# Side-chain changes at an antibody interface with YdaS

A helical tyrosine near the N terminus marks this site on YdaS, a putative transcriptional regulator from Escherichia coli. Around it lie lysines, glutamates, glutamines and a small nonpolar patch. The binder is an antibody Fv. All structures and binding outcomes here are computed predictions, and none comes from an assay.

Target sequence: MKKENYSFKQACAVVGGQSAMARLLGVSPPSVNQWIKGVRQLPAERCPAIERATRGEVLCEELRPDIDWSYLRRSACCSQNMSVKQLNDSNKSSFDHT

Starting Fv: VH: QVQLQESGPGLVKPSETLSLTCTVSGFSVSDYSLHWVRQAPGKGLEWLGVIDSSGDTHYNTPFTSRLTISVDTSKNQFSLKLSSVTAADTAVYYCARETDLYFDHWGQGTLVTVSS VL: EIVLTQSPDFQSVTPKEKVTITCRASQSINTPVHWYQQKPDQSPKLLIKHTSELASGIPSRFSGSGSGTDFTLTINSLEAEDAATYYCQQSRGHQWTFGQGTKLEIK

In silico complex, binder last:
């Protein structure tokens, strides 16, 4: 599946280019290029760091729209003060990184 | 070494289809996003659309019903077709290569006049 | 659609003077703006990328800055060859736009 990830391309531009994004994520510039071009899918686990690096200008929902981020954010609003679009929802849930 | 060159008819009759080809060298059309930009005489630059390295296209909204951008990887070319042209489509047409959301190389431009 | 409005539209300038061109976006953009120089009867040429980074081969008298809605191109000491039309460009959301252009002429 080779589809350009335009949202990630924009996130790279926000932080100063592909090399700047590679340094921020601790990966090689070729890896960043492959994620932009869709040669490899942008790993979902990297999306929170990318959203943080863009100071919220590019969201996880834009980077990987196939992932149910609203479910993951719902769990976060119960016990953590996270700067994302949230509903006040105290339901417990499990996340891959929790 | 990177070069882009537009080619096609310089005169097109109203209501017909404007058809241009951009021939590139020094890179593969499959590795870059490739754009068409036009400039009416004495006017500014107007973005028309893009074909990305995966073959997906995105067009400037006013042109979505009339514009087709396509790529021919075997000839290392990409093309523009603009249907139902009027005098308002008279312009210099540029092909351009994109890197990181900016245009790093431009063709020389070709004037297309729409006239009876 | 994000409209880029440049100021001024036209300026007649004496060599060696400092020139400032502004580009204002109709809504806040946190993506970079890029600048192009176009001389008469020529293709546009990349001047500044990512808001403030000089393109290869561009003299250091050119600089760029800005964020949000306000972006600036500066020529610190104008040379005669800098007479041209300058365009800003943005690319948010697959709808690319240019500013209307700023024409600089030599007095």
């Amino acid at each position: 599946m080779k589809k350009e990830n335009y949202s990630f391309k924009q996130a790279c531009a926000v932080v100063g280019g592909q090399s700047a994004m590679a340094r921020l994520l601790g990966v090689s510039p070729p890896s960043v290029n492959q994620w932009i071009k869709g040669v490899r899918q942008l790993p979902a686990e990297r999306c929170p760091a990318i959203e943080r690096a863009t100071r919220g200008e590019v969201l996880c929902e834009e980077l990987r729209p196939d992932i149910d981020w609203s479910y993951l954010r719902r769990s976060a609003c119960c016990s953590q003060n996270m700067s994302v679009k949230q509903l006040n929802d105290s339901n417990k849930s499990s996340f891959d990184h929790t | 070494q990177v070069q882009l060159q537009e080619s096609g008819p310089g005169l097109v009759k109203p209501s017909e289809t404007l058809s241009l080809t951009c021939t590139v060298s020094g890179f593969s059309v499959s590795d870059y996003s490739l754009h068409w930009v036009r400039q009416a005489p004495g006017k500014g630059l107007e973005w028309l659309g893009v074909i990305d390295s995966s073959g997906d296209t995105h067009y400037n909204t006013p042109f979505t019903s009339r514009l087709t951008i396509s790529v021919d990887t075997s000839k290392n070319q990409f093309s523009l077709k603009l249907s139902s042209v009027t005098a308002a489509d008279t312009a210099v047409y540029y092909c351009a290569r994109e890197t990181d959301l900016y245009f790093d190389h431009w063709g020389q431009g070709t004037l297309v006049t729409v006239s009876s | 659609e994000i409209v880029l409005t440049q100021s001024p539209d036209f300026q007649s300038v004496t060599p060696k003077e400092k020139v400032t061109i502004t580009c204002r976006a109709s809504q806040s953009i946190n993506t970079p703006v890029h600048w192009y120089q176009q001389k008469p009867d020529q293709s546009p040429k990349l001047l500044i990328k990512h808001t403030s980074e000089l393109a290869s081969g561009i003299p250091s008298r050119f600089s760029g800055s800005g964020s949000g809605t306000d972006f600036t191109l500066t020529i610190n000491s104008l040379e005669a060859e800098d007479a041209a039309t300058y365009y800003c460009q943005q690319s948010r959301g697959h709808q690319w736009t240019f500013g209307q252009g700023t024409k600089l002429e030599i007095k």

Binder residues carry HC (heavy chain) or LC (light chain), and unprefixed residues belong to the target. Numbering is sequential along each chain. Each round is compared with the parent, the best design up to that point.

In the starting model, CDR-L3 meets Tyr6, HC Leu101 rests against Tyr6, Lys9 and Gln10, and LC Pro32 covers Ala13. HC Glu98 forms a salt bridge with Lys9, and HC Asp100 hydrogen-bonds to Gln18. Elsewhere, the HC reaches Glu4 and Lys37, and the LC reaches Glu57.

## CDR-L3 and the flanking loops

In round 1, our computational screen predicts that LC His94Asn weakens binding. The histidine ring in CDR-L3 lies against Tyr6, whereas the smaller asparagine hardly reaches it. HC Leu101 and LC Ser91 also lose contact with Tyr6, which new CDR-H2 hydrogen bonds to Glu4 apparently cannot offset. The parent stays.

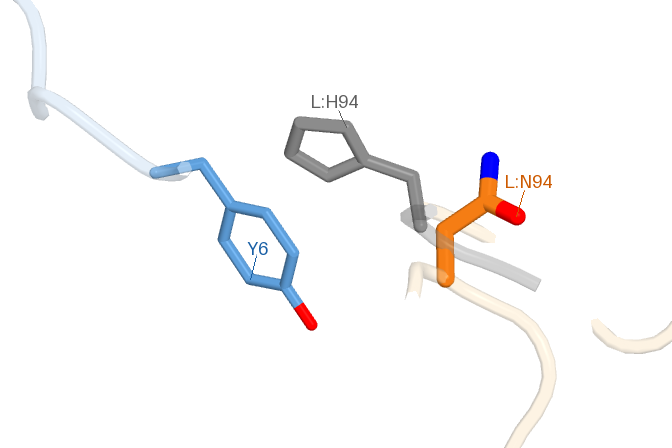
LC His94Asn is shown beside Tyr6, with the old side chain in gray, the new one in orange and the target in blue. In every panel, a dashed line is a polar contact in that particular model; the discussion ignores those that don't recur across predictions.

In round 2, the predicted binding call for HC Ser53Thr/LC Gly93Asn is a slight gain. Both positions remain marginal, the threonine near Glu4 and Lys37, the asparagine near Tyr6 and Gln10. HC Ser54 gains contacts with Lys3 and Glu4, and the LC His94 backbone bonds to Tyr6 as LC Trp96 loses its hydrogen bond there. Neither change can be credited alone, and both are carried forward.

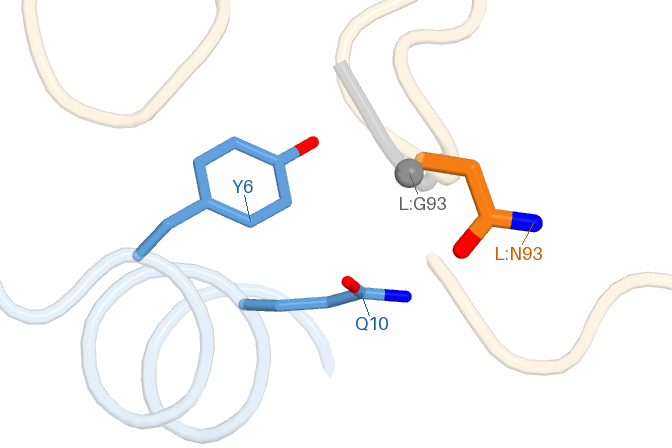
LC Gly93Asn is shown with Tyr6 and Gln10.

With LC Trp96Phe in round 3, predicted binding goes up slightly. The tryptophan no longer hydrogen-bonds to Tyr6 in this parent, so its ring nitrogen is probably dispensable. Either ring only grazes Tyr6, and the contacts do not explain the gain. The phenylalanine is kept.

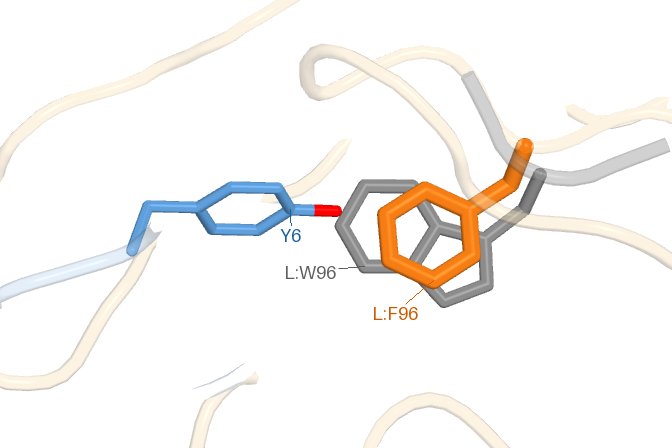
LC Trp96Phe is shown with Tyr6.

When HC Glu98Asp/LC Asn30Arg is modeled in round 4, the stability of the complex is essentially unaffected. The shorter acid in CDR-H3 still pairs with Lys9, while the CDR-L1 arginine replaces a hydrogen bond to Glu57 with a salt bridge. Some LC packing on Ala13 and Val14 is lost, perhaps cancelling any electrostatic benefit. Neither change is kept.

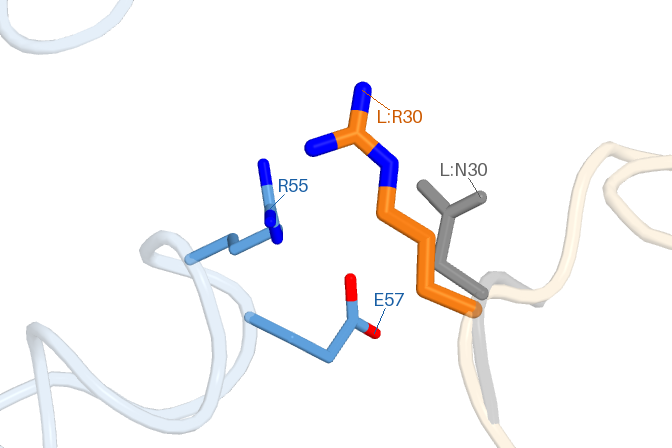
LC Asn30Arg is shown with Arg55 and Glu57.

In round 5, LC Ser91Ala/His94Gln yields a binder expected to grip the target about as firmly as the parent. LC position 91 bonds to Tyr6 through its backbone, which alanine preserves. The glutamine still lies against Tyr6, unlike the asparagine of round 1, suggesting that reach matters more here than a ring. The parent is retained.

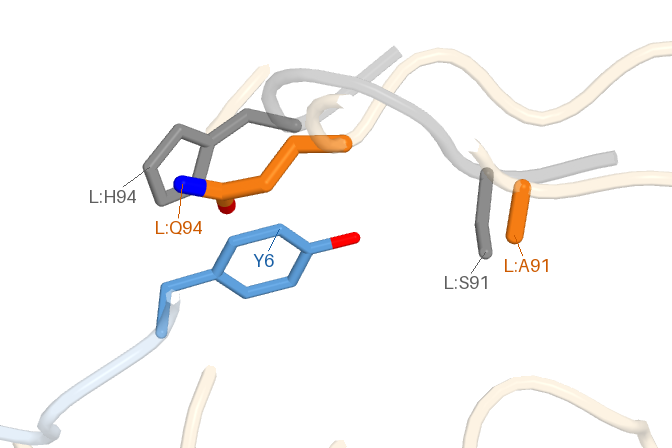
LC Ser91Ala/His94Gln is shown with Tyr6.

In round 6, the screen predicts weaker binding for HC Asp31Tyr/LC Asn93Arg. In CDR-H1, the backbone hydrogen bond to Lys37 disappears. The arginine pairs with Glu62 and reaches the C-terminal His97 and Thr98, but LC packing on Ala13, Val14 and Glu57 diminishes. Contacts with a possibly mobile chain end may be poor compensation. The pair is dropped, with neither change singled out as the cause.

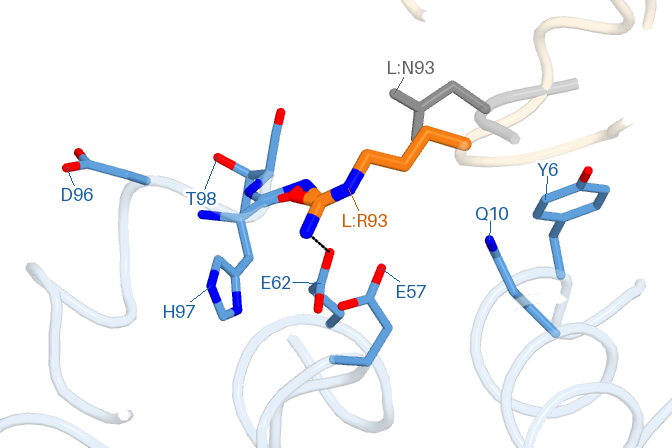
LC Asn93Arg is shown with target residues including Gln10, Glu62, His97 and Thr98.

## The CDR3 loops around Tyr6, Lys9 and Gln18

The computed call for HC Glu98Gln in round 7 is a large loss of binding. Glutamine has nearly the shape of glutamate but lacks the charge that pairs with Lys9. The variant cannot be placed reliably on the target, so its contacts are uncertain. Since aspartate is tolerated in round 4, negative charge appears to be the requirement. The glutamate stays.

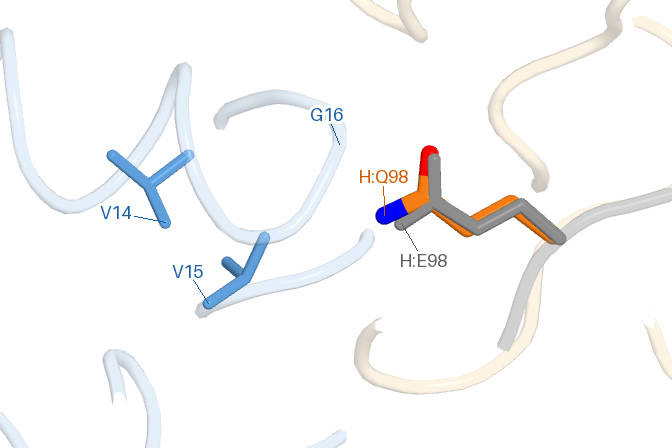
HC Glu98Gln is shown with Val14, Val15 and Gly16, with the parent overlaid on the new pose.

With HC Asp100Ser in round 8, predicted binding goes down. The aspartate in CDR-H3 both hydrogen-bonds to Gln18 and sits closely against it. Serine keeps the bond but gives up the packing and the charge, so a hydrogen bond alone seems insufficient. The change is discarded.

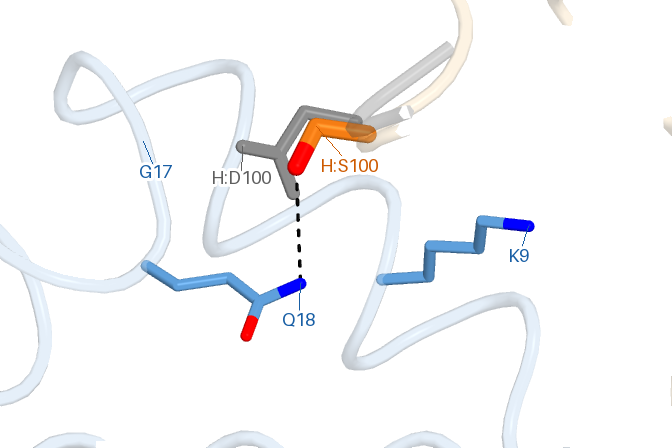
HC Asp100Ser is shown with Lys9, Gly17 and Gln18.

When LC Ser91Tyr is modeled in round 9, the complex is slightly stabilized. This position loses its backbone bond to Tyr6, and the new residue only brushes Tyr6 and Gln10. The benefit may be indirect: HC Asp52 now hydrogen-bonds to Tyr6 and HC Thr53 to Glu4, although HC Leu101 loses some packing. This variant becomes the parent.

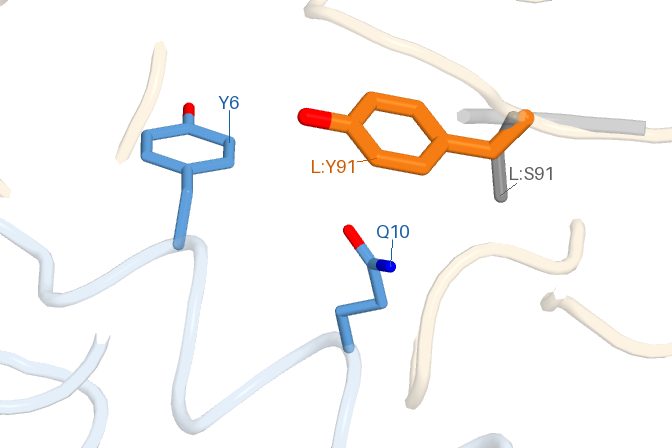
LC Ser91Tyr is shown with Tyr6 and Gln10.

In round 10, HC Asp31Tyr/Asp100Gln yields a binder predicted to hold the target less firmly. This time the tyrosine preserves the backbone bond to Lys37. The glutamine lies against Gly17 and Gln18 and bonds to the Gln18 backbone, but the bond to that residue's side chain is gone. LC Asn30 also loses bonds to Gln10 and Glu57. The round does not separate the two changes, and both are dropped.

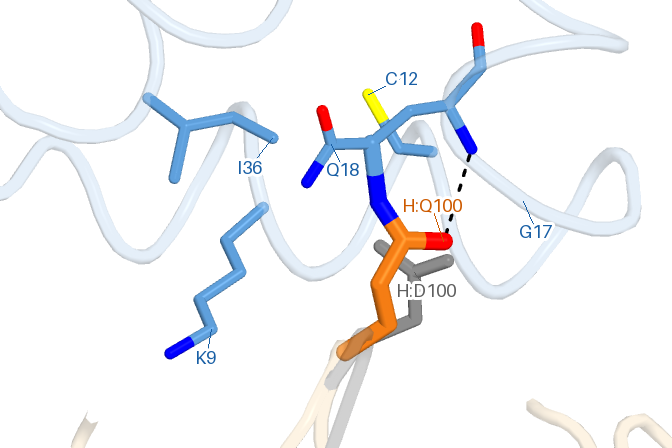
HC Asp100Gln is shown with Lys9, Cys12, Gly17, Gln18 and Ile36.

## The CDR2 loops and neighboring contacts

In round 11, the screen predicts that HC Ser54Trp weakens binding. The CDR-H2 serine sits at the fringe of Lys2, Lys3 and Glu4. Tryptophan presses against that stretch and bonds to the Lys37 backbone, but HC Asp52 loses its bond to Tyr6 and HC Asp56 its salt bridge to Lys3. The bulk seems to disturb the loop's polar contacts, and the serine stays.

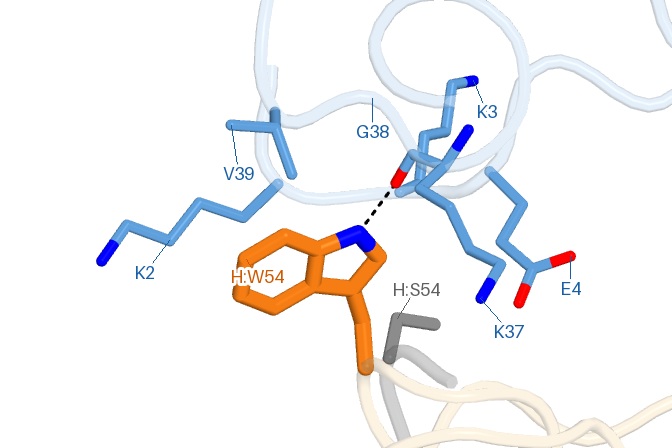
HC Ser54Trp is shown with Lys2 to Glu4 and Lys37 to Val39.

The predicted call for HC Asp100Gln alone, in round 12, is a loss. Glutamine still touches Gln18 but no longer hydrogen-bonds to it. This change could therefore account for round 10 without its partner. Both a smaller and a longer neutral residue fare worse than aspartate, suggesting that its charge, its length or both matter. The parent stands.

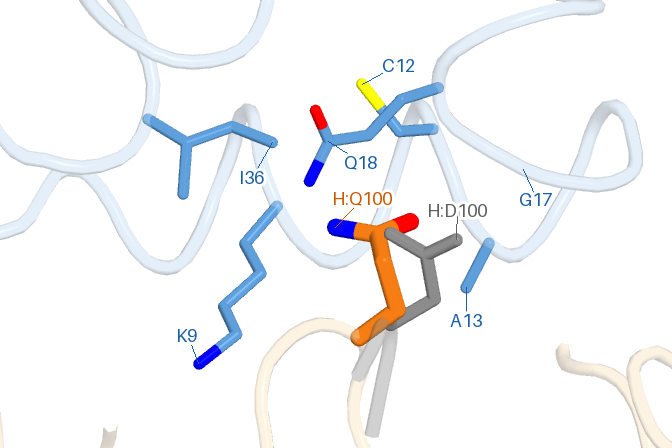
HC Asp100Gln is shown with Lys9, Cys12, Ala13, Gly17, Gln18 and Ile36.

With HC Ser54Tyr in round 13, computed binding falls sharply. Like tryptophan, tyrosine adds packing along Lys2 to Glu4 and bonds to the Lys37 backbone. The HC Asp52 bond to Tyr6 again breaks, and HC Thr53 loses its bonds to Glu4. Both aromatic residues thus appear to gain contact at their neighbors' expense. The change is rejected.

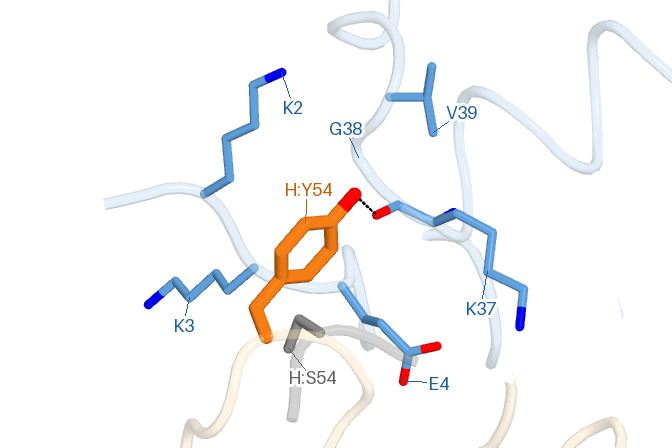
HC Ser54Tyr is shown with Lys2 to Glu4 and Lys37 to Val39.

When LC Glu53Gln is modeled in round 14, the complex is slightly stabilized. The CDR-L2 glutamate scarcely meets Gly16, whereas glutamine hydrogen-bonds to its backbone, and LC His50 regains packing on Ala13. An amide can donate a hydrogen bond to a backbone carbonyl, which a carboxylate cannot, and this plausibly explains the gain. The change is carried forward.

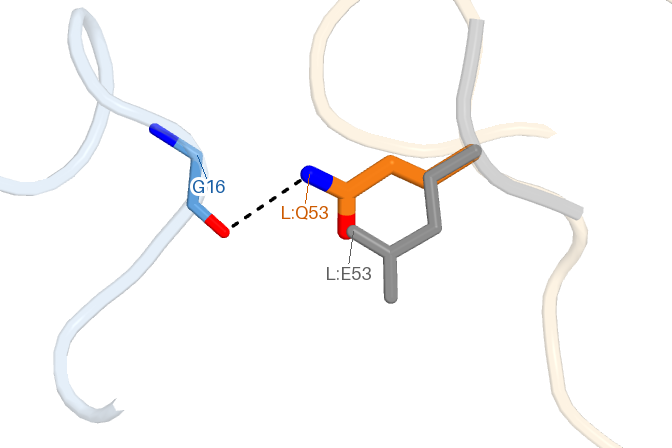
LC Glu53Gln is shown with Gly16.

In round 15, HC Asp56Tyr yields a binder expected to grip less firmly than the parent. The CDR-H2 salt bridge to Lys3 gives way to packing against Met1 and Lys3. A large ring may be poorly suited to this charged, probably flexible end of the target. The aspartate is retained.

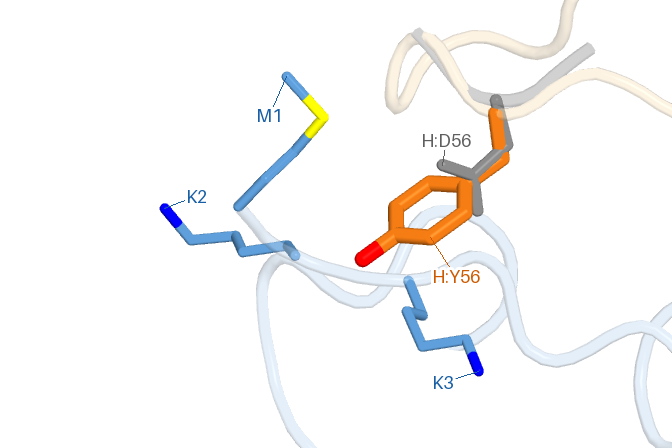
HC Asp56Tyr is shown with Met1, Lys2 and Lys3.

## The N-terminal segment and the adjoining helix

In round 16, the screen predicts much weaker binding for HC Asp52Leu/LC Pro32Trp. Leucine removes a negative charge close to Glu4 but cannot hydrogen-bond to Tyr6. In CDR-L1, the compact proline on Ala13 and Val14 becomes a tryptophan spanning Gln10, Val14, Glu57 and Val58. The bonds from HC Asp31 to Lys37 and HC Thr53 to Glu4 also vanish, suggesting a shifted Fv. Either change could be responsible, and neither is kept.

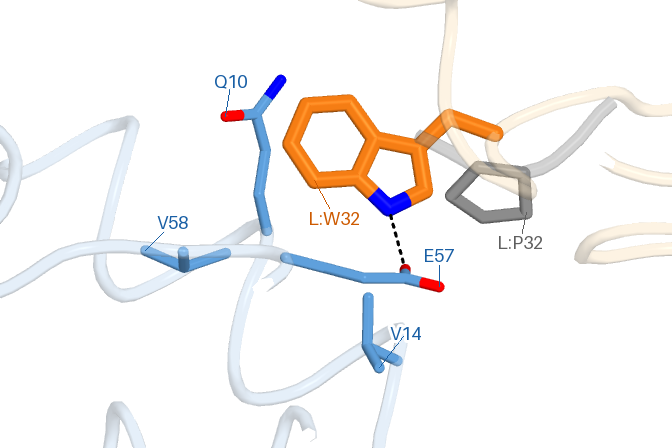
LC Pro32Trp is shown with Gln10, Val14, Glu57 and Val58, with the parent overlaid on the new pose.

The computed binding call for HC Asp56Asn in round 17 is no appreciable change. Asparagine gives up the salt bridge and makes only glancing contact with Lys3. That charge pair therefore seems to contribute little, and the loss in round 15 more likely reflects the tyrosine itself. The parent stays.

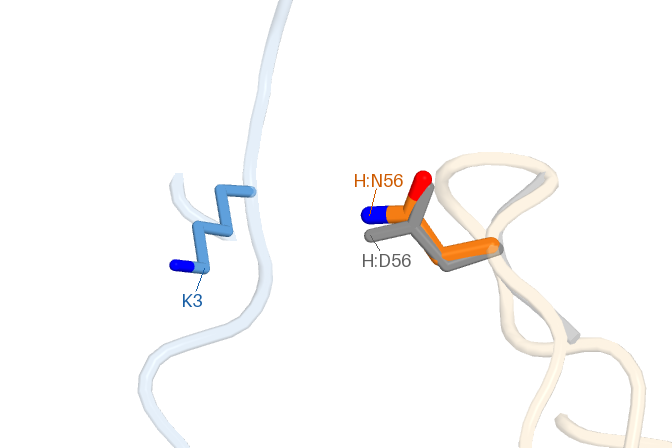
HC Asp56Asn is shown with Lys3.

With HC Thr53Ser in round 18, predicted binding stays about level. Serine bonds to Glu4 through both backbone and hydroxyl, as threonine does, so the methyl group appears unnecessary. This hints that LC Gly93Asn contributes to the gain in round 2, although the background now differs. The threonine remains.

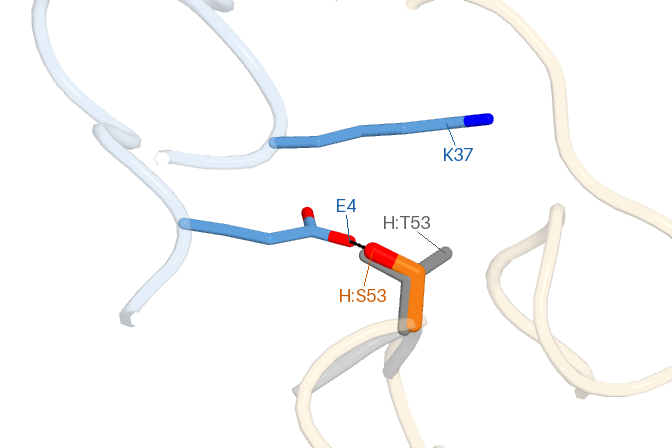
HC Thr53Ser is shown with Glu4 and Lys37.

When HC Leu101Thr is modeled in round 19, the complex is destabilized. The CDR-H3 leucine lies along Lys9 and Gln10, whose side chains offer nonpolar stems beneath their polar tips. The shorter, more polar threonine only skims Lys9 and Ala13, and the CDR-L2 contacts gained in round 14 are lost. The helix face probably needs the larger hydrophobic residue, and leucine is kept.

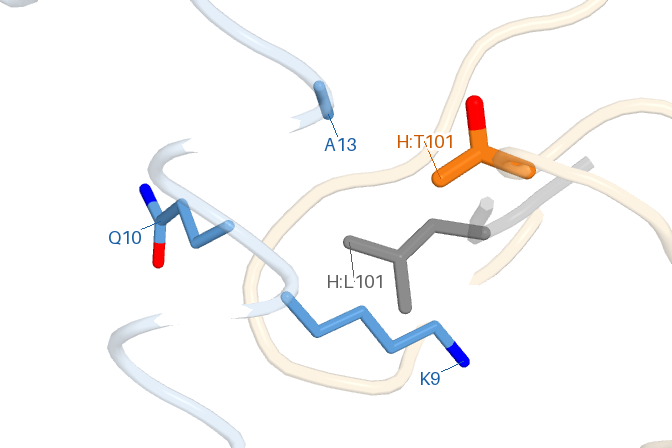
HC Leu101Thr is shown with Lys9, Gln10 and Ala13.

## The whole interface

The best design is the variant from round 14, carrying HC Ser53Thr and LC Glu53Gln/Ser91Tyr/Gly93Asn/Trp96Phe. Each accepted step is slight, yet the result is predicted to bind far better than the starting Fv. Its interface is modeled with confidence, and in this final model LC Tyr91 joins LC His94 against Tyr6.

Final Fv: VH: QVQLQESGPGLVKPSETLSLTCTVSGFSVSDYSLHWVRQAPGKGLEWLGVIDTSGDTHYNTPFTSRLTISVDTSKNQFSLKLSSVTAADTAVYYCARETDLYFDHWGQGTLVTVSS VL: EIVLTQSPDFQSVTPKEKVTITCRASQSINTPVHWYQQKPDQSPKLLIKHTSQLASGIPSRFSGSGSGTDFTLTINSLEAEDAATYYCQQYRNHQFTFGQGTKLEIK

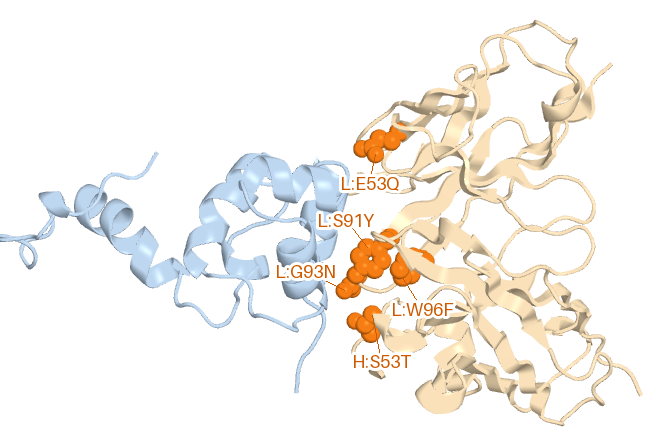
The final complex is shown with the target in pale blue, the binder in pale orange and the side chains that differ from the start as orange spheres.

The predictions favor a binder anchored through CDR-H3, with an acid at HC 98 for Lys9, aspartate at HC 100 for Gln18, and leucine at HC 101 along Lys9 and Gln10. Around Tyr6, they favor a residue with the reach of histidine or glutamine at LC 94 and, modestly, tyrosine at LC 91 and phenylalanine at LC 96. A neutral amide at LC 53 suits the Gly16 backbone. CDR-H2 fares best with small polar residues that preserve its hydrogen bonds to Glu4 and Tyr6, while the charge at HC 56 appears optional.

The predictions disfavor neutralizing either of the CDR-H3 acids at HC 98 and 100, shortening HC 101 or LC 94, and placing aromatic residues at HC 54 or 56. They also disfavor combining leucine at HC 52 with tryptophan at LC 32. On this surface, added bulk is not expected to help when it displaces the polar contacts already in place.